# Mutating a minibinder against a bacterial SmtB homolog

The target is a bacterial homolog of the transcriptional repressor SmtB.

Target sequence: MLVALADPTRRTIFEALPQGPRSVGELSAISGVSSSAVSQHLKVLREARLVMMRAAGNRRLYSLDPRGLADARDYLEQFWPSAIAAYSAALSTASADMADGES

Starting binder: SAREAARRTFEEQLRPLARRLGVDSSLGRRAFERALARADSPEEMRRAIQAALEIHVFFASQGLAGSDGLSDDALDRLVDWFLRQLQ

Predicted starting complex, target first:
Amino acid sequence: MLVALADPTRRTIFEALPQGPRSVGELSAISGVSSSAVSQHLKVLREARLVMMRAAGNRRLYSLDPRGLADARDYLEQFWPSAIAAYSAALSTASADMADGES
Amino acid sequence: SAREAARRTFEEQLRPLARRLGVDSSLGRRAFERALARADSPEEMRRAIQAALEIHVFFASQGLAGSDGLSDDALDRLVDWFLRQLQ
Repeated sequence: MLVALADPTRRTIFEALPQGPRSVGELSAISGVSSSAVSQHLKVLREARLVMMRAAGNRRLYSLDPRGLADARDYLEQFWPSAIAAYSAALSTASADMADGES
Repeated sequence: SAREAARRTFEEQLRPLARRLGVDSSLGRRAFERALARADSPEEMRRAIQAALEIHVFFASQGLAGSDGLSDDALDRLVDWFLRQLQ
């Protein structure tokens, strides 16, 4: 099992990316470690397919990789139809129970 | 209510999933409550269930079942990101 987020500094870097693309310099300021260390952490995250890089002129910007959650989504496919059905049934049962506070 | 139905459904789905993955479900529960707080329609509540289950599976795959160090603000940002992927 890949444990890319076990390192606390690497996890801090990962958590800074949901709001949008960031440069190595920005991540260095956020995480409190050197740009060299940030670059090493980003390499691990990119190899795990959790982070992607885009060139913007002469800057490199990093963001979360939507493809990195695909494995979790694929795993849930075996349960998700069941979860949808259960939710739908719960809504239908609530309606049949004649407004006991459920919609 | 739709909100109560969503909570019931999430718990019923999370329990066997957490058992199968062999990891603590506290992060998934936190993610769900934060996503549900933003949901105003049955469809948005359905998305909250899905986003929270995805976060649970994702972090379980990373070995982070007991991620008590993840702040509420960081979790909110992750929840927002996962919800955007479902739209």

All structures and binding effects here are computed from modelled interfaces, not measured.

## S1G+E54L+L64M

What does S1G+E54L+L64M do? It is predicted to be advantageous and becomes the baseline. On binder helix 3, E54L trades a salt bridge with target R73 for packing against target A72 and R73, suggesting that a nonpolar side chain suits this patch. The binder's loop residue M64 keeps leucine's partners, target L5 and R11, while G1 grazes target A94. No one mutation can take the credit.

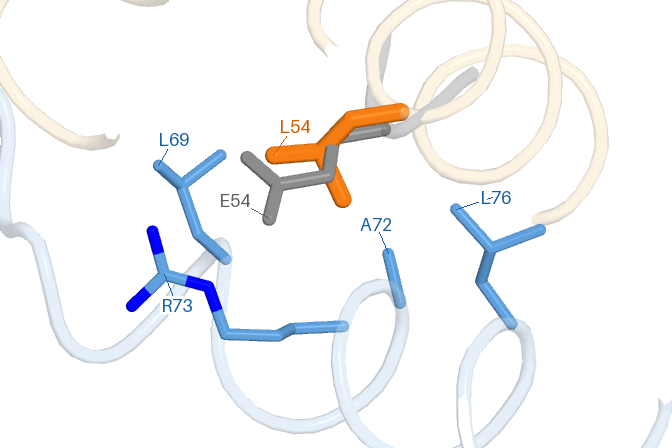
E54L, with the old side chain gray, the new one orange, and target L69, A72, R73 and L76 blue. Dashes in these pictures mark polar contacts in a single prediction; the description keeps to bonds found in a majority of the models.

## A2E

How does A2E fare at the start of helix 1? It is predicted to be damaging and is dropped. Alanine brushes target L91 and A94, whereas glutamate lies against target M98, possibly a poor neighbor for a charge.

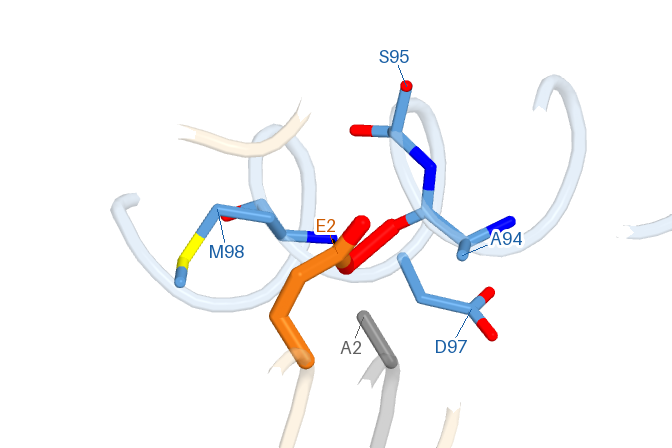
A2E beside target A94 and M98.

## Q50Y

What happens with Q50Y on helix 3? The mutation is predicted to be advantageous and is kept. Glutamine only skims target I84, but tyrosine rests against target L76, E77 and W80 and hydrogen-bonds to E77. Binder R46 and I49 also gain contact with W80, so the ring may organize a cluster around it.

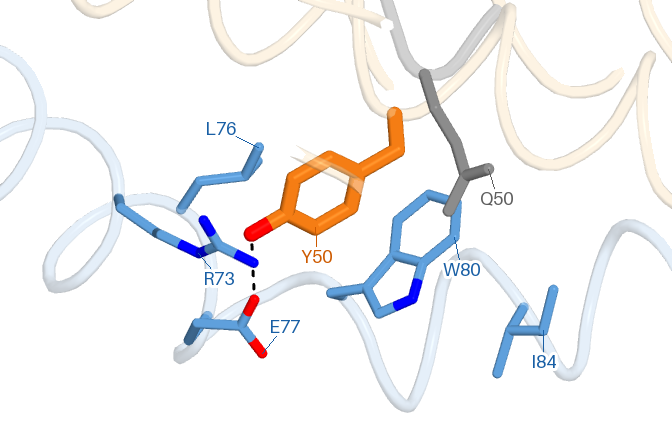
Q50Y with target L76, E77 and W80.

## L17Q+S61E+Q62L+R77Q

What about L17Q+S61E+Q62L+R77Q? This variant is predicted to be severely damaging and is discarded. In the baseline, binder L17 meets target Y75 and F79, Q62 meets target L5, and R77 meets target P18 and Q19, while S61 has no steady partner. The variant cannot be placed reliably, leaving the cause open.

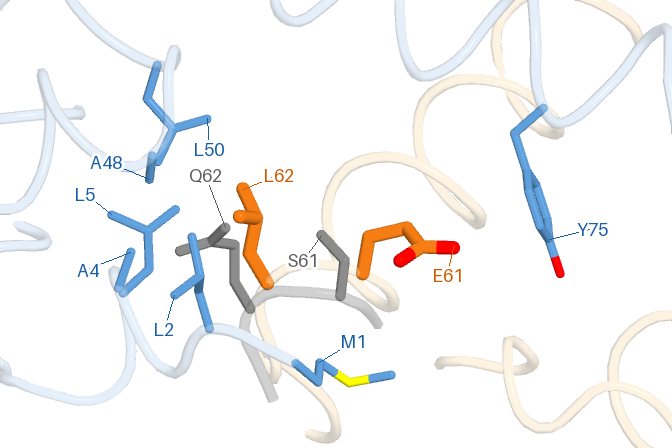
Q62L and S61E near target A4, L5 and L50.

## I49M

How does helix 3 take I49M? The swap is predicted to be highly damaging, so isoleucine stays. It sits against target W80 and Y87, whereas methionine yields no dependable binding arrangement. A stiffer, branched side chain may fit these rings better.

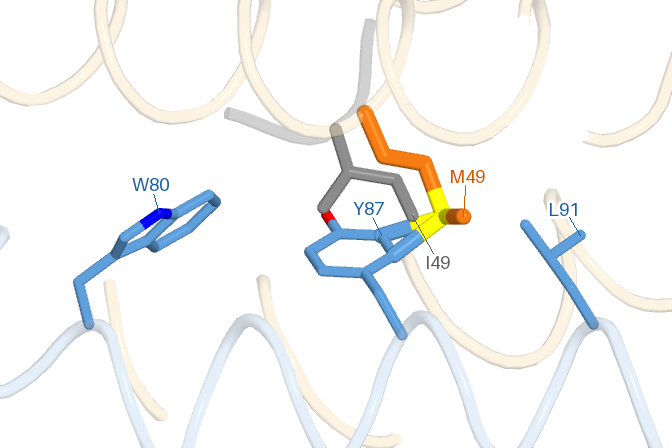
I49M with target W80, Y87 and L91.

## L78I

Does L78I on helix 4 matter? It is predicted to be advantageous and joins the baseline. Leucine lies against target F14 and P18, while isoleucine only brushes target E15 and P18. The contacts do not explain the gain.

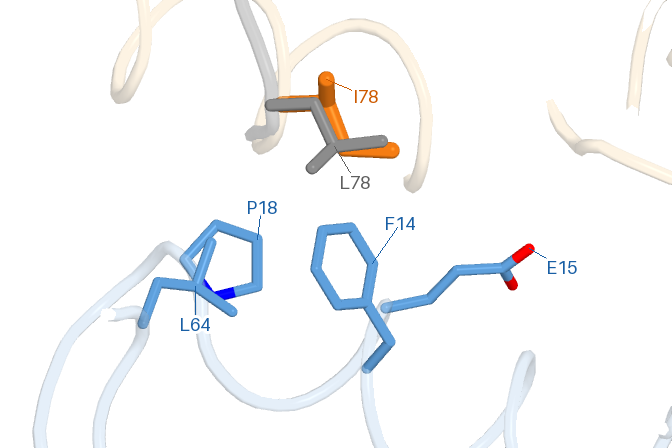
L78I near target F14, E15 and P18.

## A2P+L17Y+F58W+L70V

What comes of A2P+L17Y+F58W+L70V? The set is predicted to be strongly damaging and is dropped. On helix 3, binder W58 gains target G68 and A72 but loses phenylalanine's contact with target L5. Binder Y17 loses target Y75, and the shorter V70 hardly reaches target E15. A new backbone hydrogen bond from binder P2 to target Y87 apparently cannot compensate.

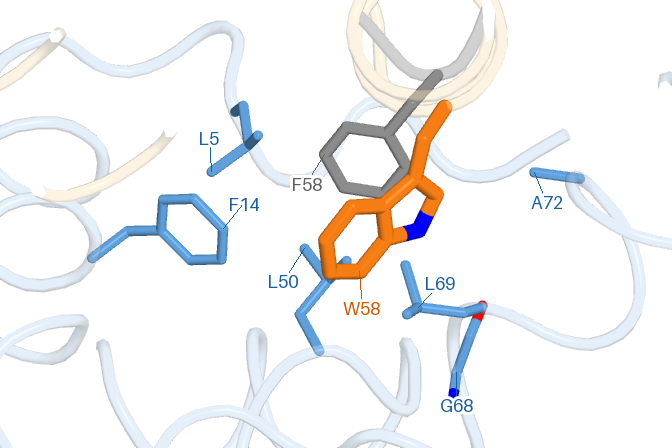
F58W among target L5, F14, L50, G68, L69 and A72.

## P16R

What is the effect of P16R on helix 1? It is predicted to be tolerated, with essentially no change, and the baseline keeps proline. Proline has no steady target contact, while arginine hydrogen-bonds to target S82. Competition from water may leave that bond worth little.

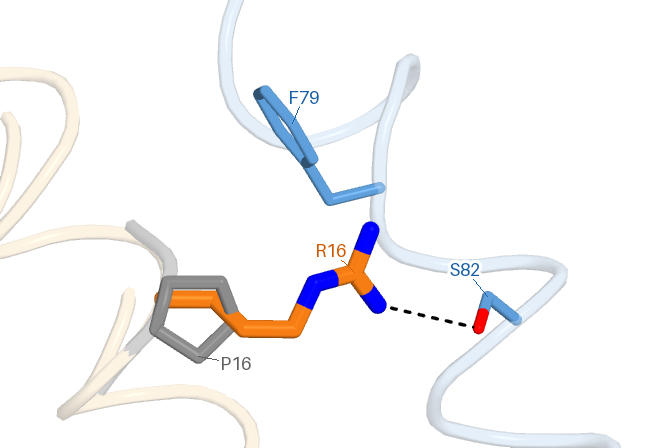
P16R with target F79 and S82.

## A5Y+R8L+R46L+L70Y

How does A5Y+R8L+R46L+L70Y compare? It is predicted to be damaging and is set aside. Binder Y5 adds target L91 and A94 to alanine's partners, L8 loses a glancing contact with target A90, and L46 and Y70 keep the same neighbors. Binder P42 loses its backbone hydrogen bond to target Y87 as A2 gains one, hinting that the added bulk shifts the fit.

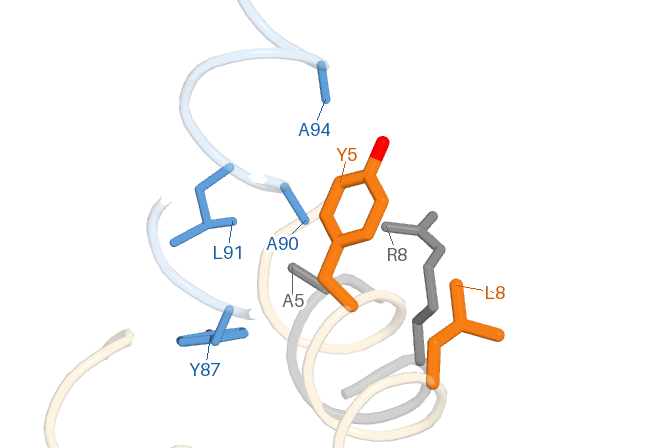
A5Y and R8L beside target Y87, A90, L91 and A94.

## Q62A+M64L+S71D+W81F

What follows from Q62A+M64L+S71D+W81F? The combination is predicted to be very damaging, and the baseline stands. Alanine cannot make binder Q62's side-chain hydrogen bonds to the target backbone at A4 and L5. On helix 4, binder W81 spans target P18, L64, D65, P66 and L69, but the smaller phenylalanine retains only L64. Either loss could matter. In the binder's loop, M64L exchanges target L5 for F14, and S71D makes no steady contact.

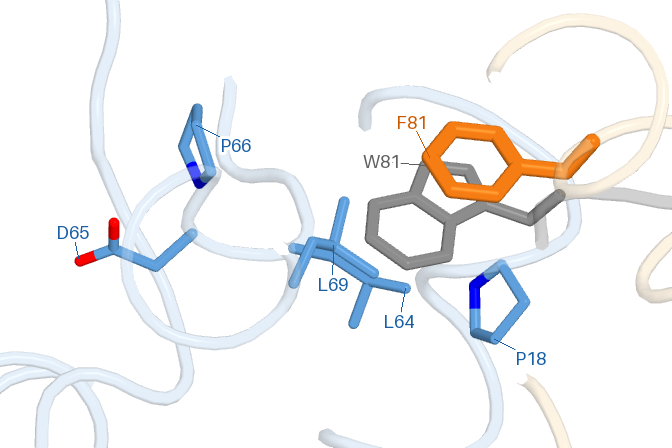
W81F with target P18, L64, D65, P66 and L69.

## E4R+T9V+R46Q+M64W

Where does E4R+T9V+R46Q+M64W lead? Predicted to be advantageous, it becomes the baseline. Binder W64 keeps target L5 and R11 and adds E15. Nearby, the backbones of binder Q62 and G63 gain hydrogen bonds to target L5 and R11, respectively, so the broad ring may settle the loop. The other mutations could contribute: binder V9 adds target A86 and Q46 releases target I84, though R4 has no steady partner.

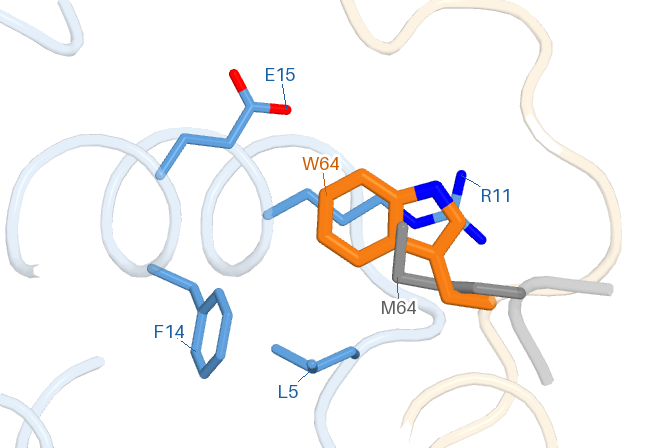
M64W beside target L5, R11, F14 and E15.

## Q13I+W64Q+A74K+W81I

How does the binder respond to Q13I+W64Q+A74K+W81I? The variant is predicted to be severely damaging and is rejected. Both binder tryptophans give way to smaller side chains, plausibly removing important packing surface. Binder Q13, against target A83, and A74, against target E15, change too, and no trustworthy complex emerges to suggest which matters most.

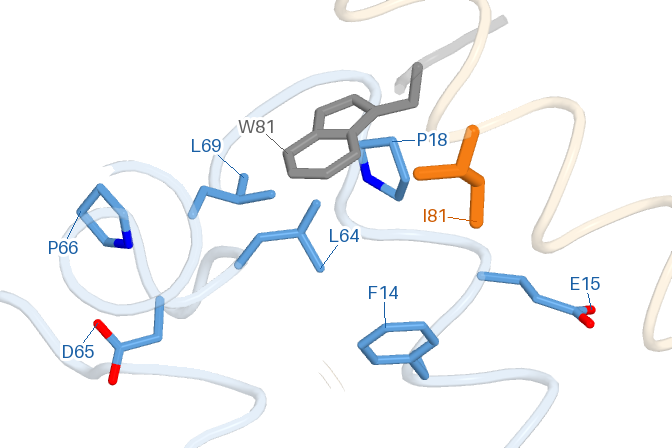
W81I near target P18, L64, P66 and L69.

## M45F+I49M+W64L

What does M45F+I49M+W64L bring? It is predicted to be highly damaging and is not kept. W64L gives up target E15, while binder F45 still only grazes target Y87. Binder M49 keeps target W80 and Y87 this time, but contacts with target Y75, F79 and L91 are lost elsewhere. Its earlier result alone makes I49M a suspect.

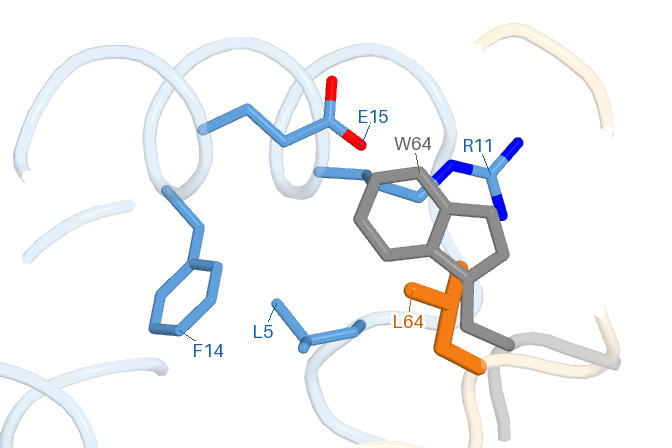
W64L with target L5, R11 and E15.

## Y50L

What if Y50L replaces the aromatic ring? The change is predicted to be strongly damaging, so tyrosine remains. Leucine holds target W80 but loses L76 and E77, including the hydrogen bond. Binder Q46 and I49 also lose W80, supporting the idea that tyrosine organizes this patch.

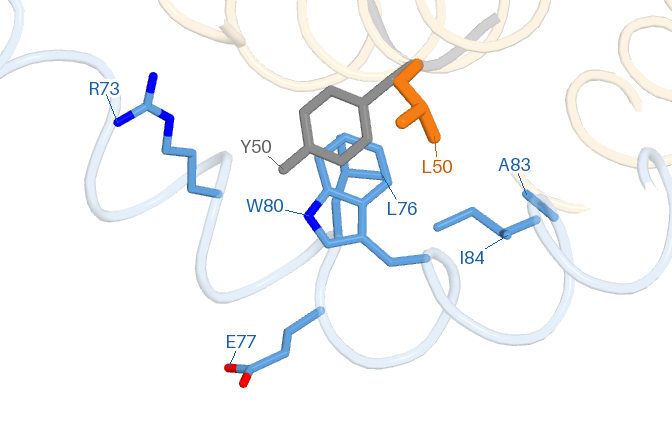
Y50L beside target L76, E77 and W80.

## Y50L+Q62A+W64L

And Y50L+Q62A+W64L together? This too is predicted to be very damaging and is discarded. It removes the binder side chains that reach target L76, E77 and W80 in one patch and target L5, R11, E15 and L50 in another. With no reliable placement, the new contacts are unknown, though Y50L alone is already costly.

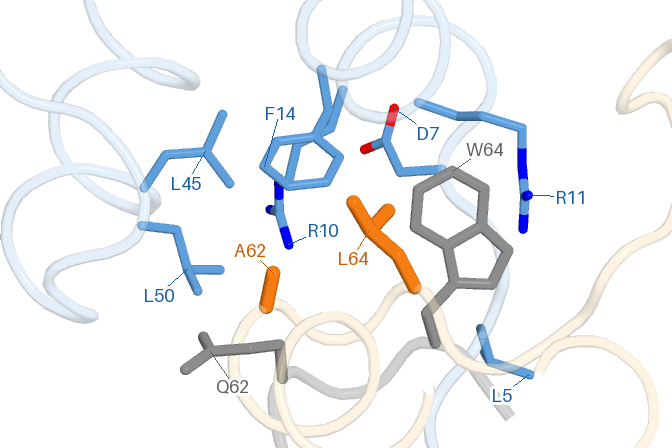
Q62A and W64L near target L5, R11, F14 and L50.

## R20L+L21M+L54F

How does R20L+L21M+L54F turn out? It is predicted to be damaging, leaving the baseline unchanged. Binder F54 adds target L69 to leucine's partners. On helix 1, however, R20 and L21 lie against target F79 and Y75, respectively, and their replacements merely skim Y75. That loosening may outweigh the added contact.

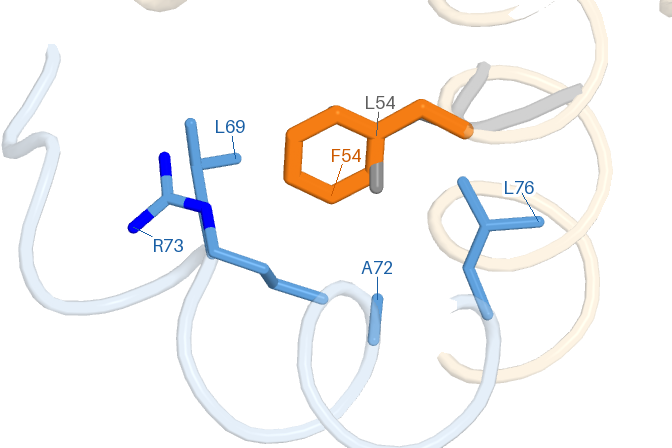
L54F with target L69, A72, R73 and L76.

## Q46R+Y50Q+L54E+W64L

What happens when Q46R+Y50Q+L54E+W64L restores these starting residues? The reversal is predicted to be severely damaging and is dropped. Binder E54 regains its salt bridge with target R73, but R46 and Q50 lose target W80, and W64L loses target E15. The backbone hydrogen bonds of binder Q62 and G63 also vanish. The charge pair seems insufficient to offset all this.

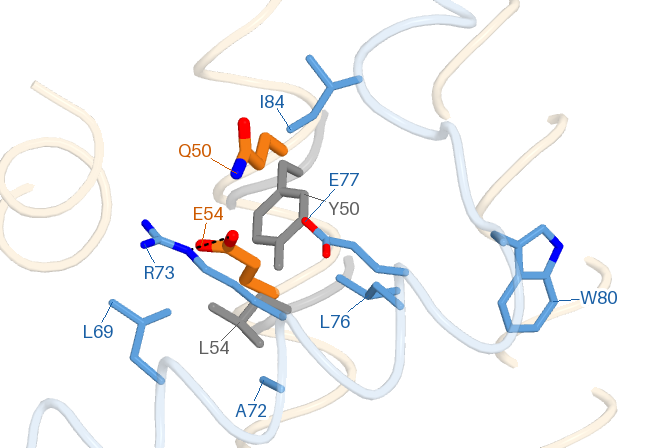
L54E and Y50Q among target R73, L76, E77 and W80.

## I78L

What does I78L do in this setting? It is predicted to be damaging, so isoleucine stays. Leucine presses more fully against target F14 and P18, but binder G63 loses its hydrogen bond to target R11 and binder A74 loses target E15. Closer local packing may compromise the fit nearby.

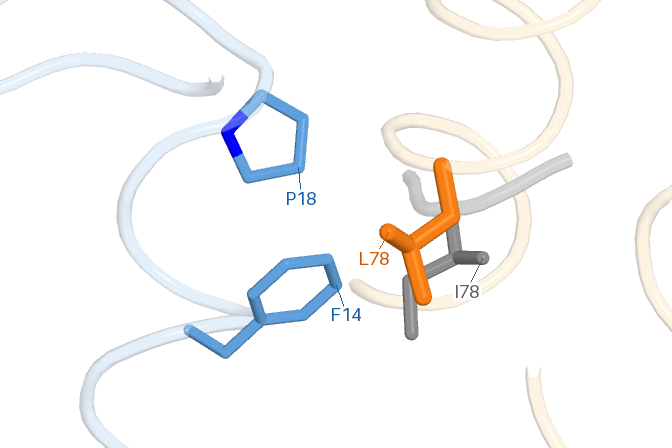
I78L with target F14 and P18.

## The resulting design

The best design carries S1G+E4R+T9V+R46Q+Q50Y+E54L+L64W+L78I. Together these are predicted to be highly advantageous over the start, with a confidently modelled interface.

Final sequence: GARRAARRVFEEQLRPLARRLGVDSSLGRRAFERALARADSPEEMQRAIYAALLIHVFFASQGWAGSDGLSDDALDRIVDWFLRQLQ

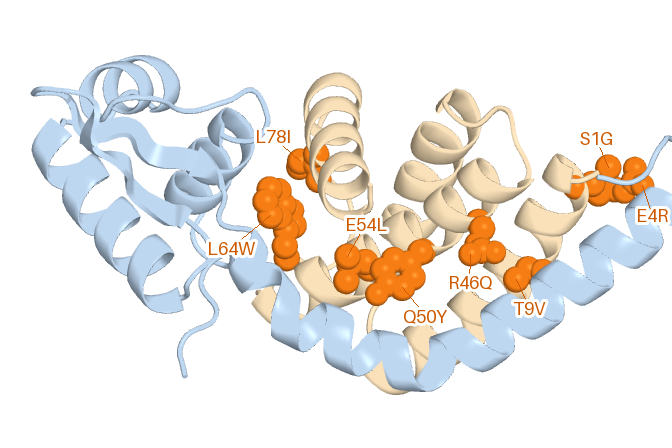
The final complex, with the target pale blue, the binder pale orange and side chains that differ from the start as orange spheres.

## What this target wants

On binder helix 3, the predictions favor tyrosine at 50, covering target L76 and W80 while hydrogen-bonding to E77, and branched isoleucine at 49 against target W80 and Y87. On helix 4, they prefer isoleucine to leucine at 78. Single mutations support each choice.

Combined mutations give less certain support to tryptophan at binder 64, across target L5, R11 and E15, and at binder 81, between target P18 and L69. They also point to glutamine at binder 62 for backbone hydrogen bonding, phenylalanine at 58 for the nonpolar patch around target F14, and leucine at 54 beside target A72 and R73.

The predictions argue against shrinking the aromatic anchors, putting methionine at binder 49, or loosening the hold of binder L17, R20 and L21 on target Y75 and F79. An extra hydrogen bond or a bigger side chain does not guarantee better predicted binding, especially when other contacts are lost along the way.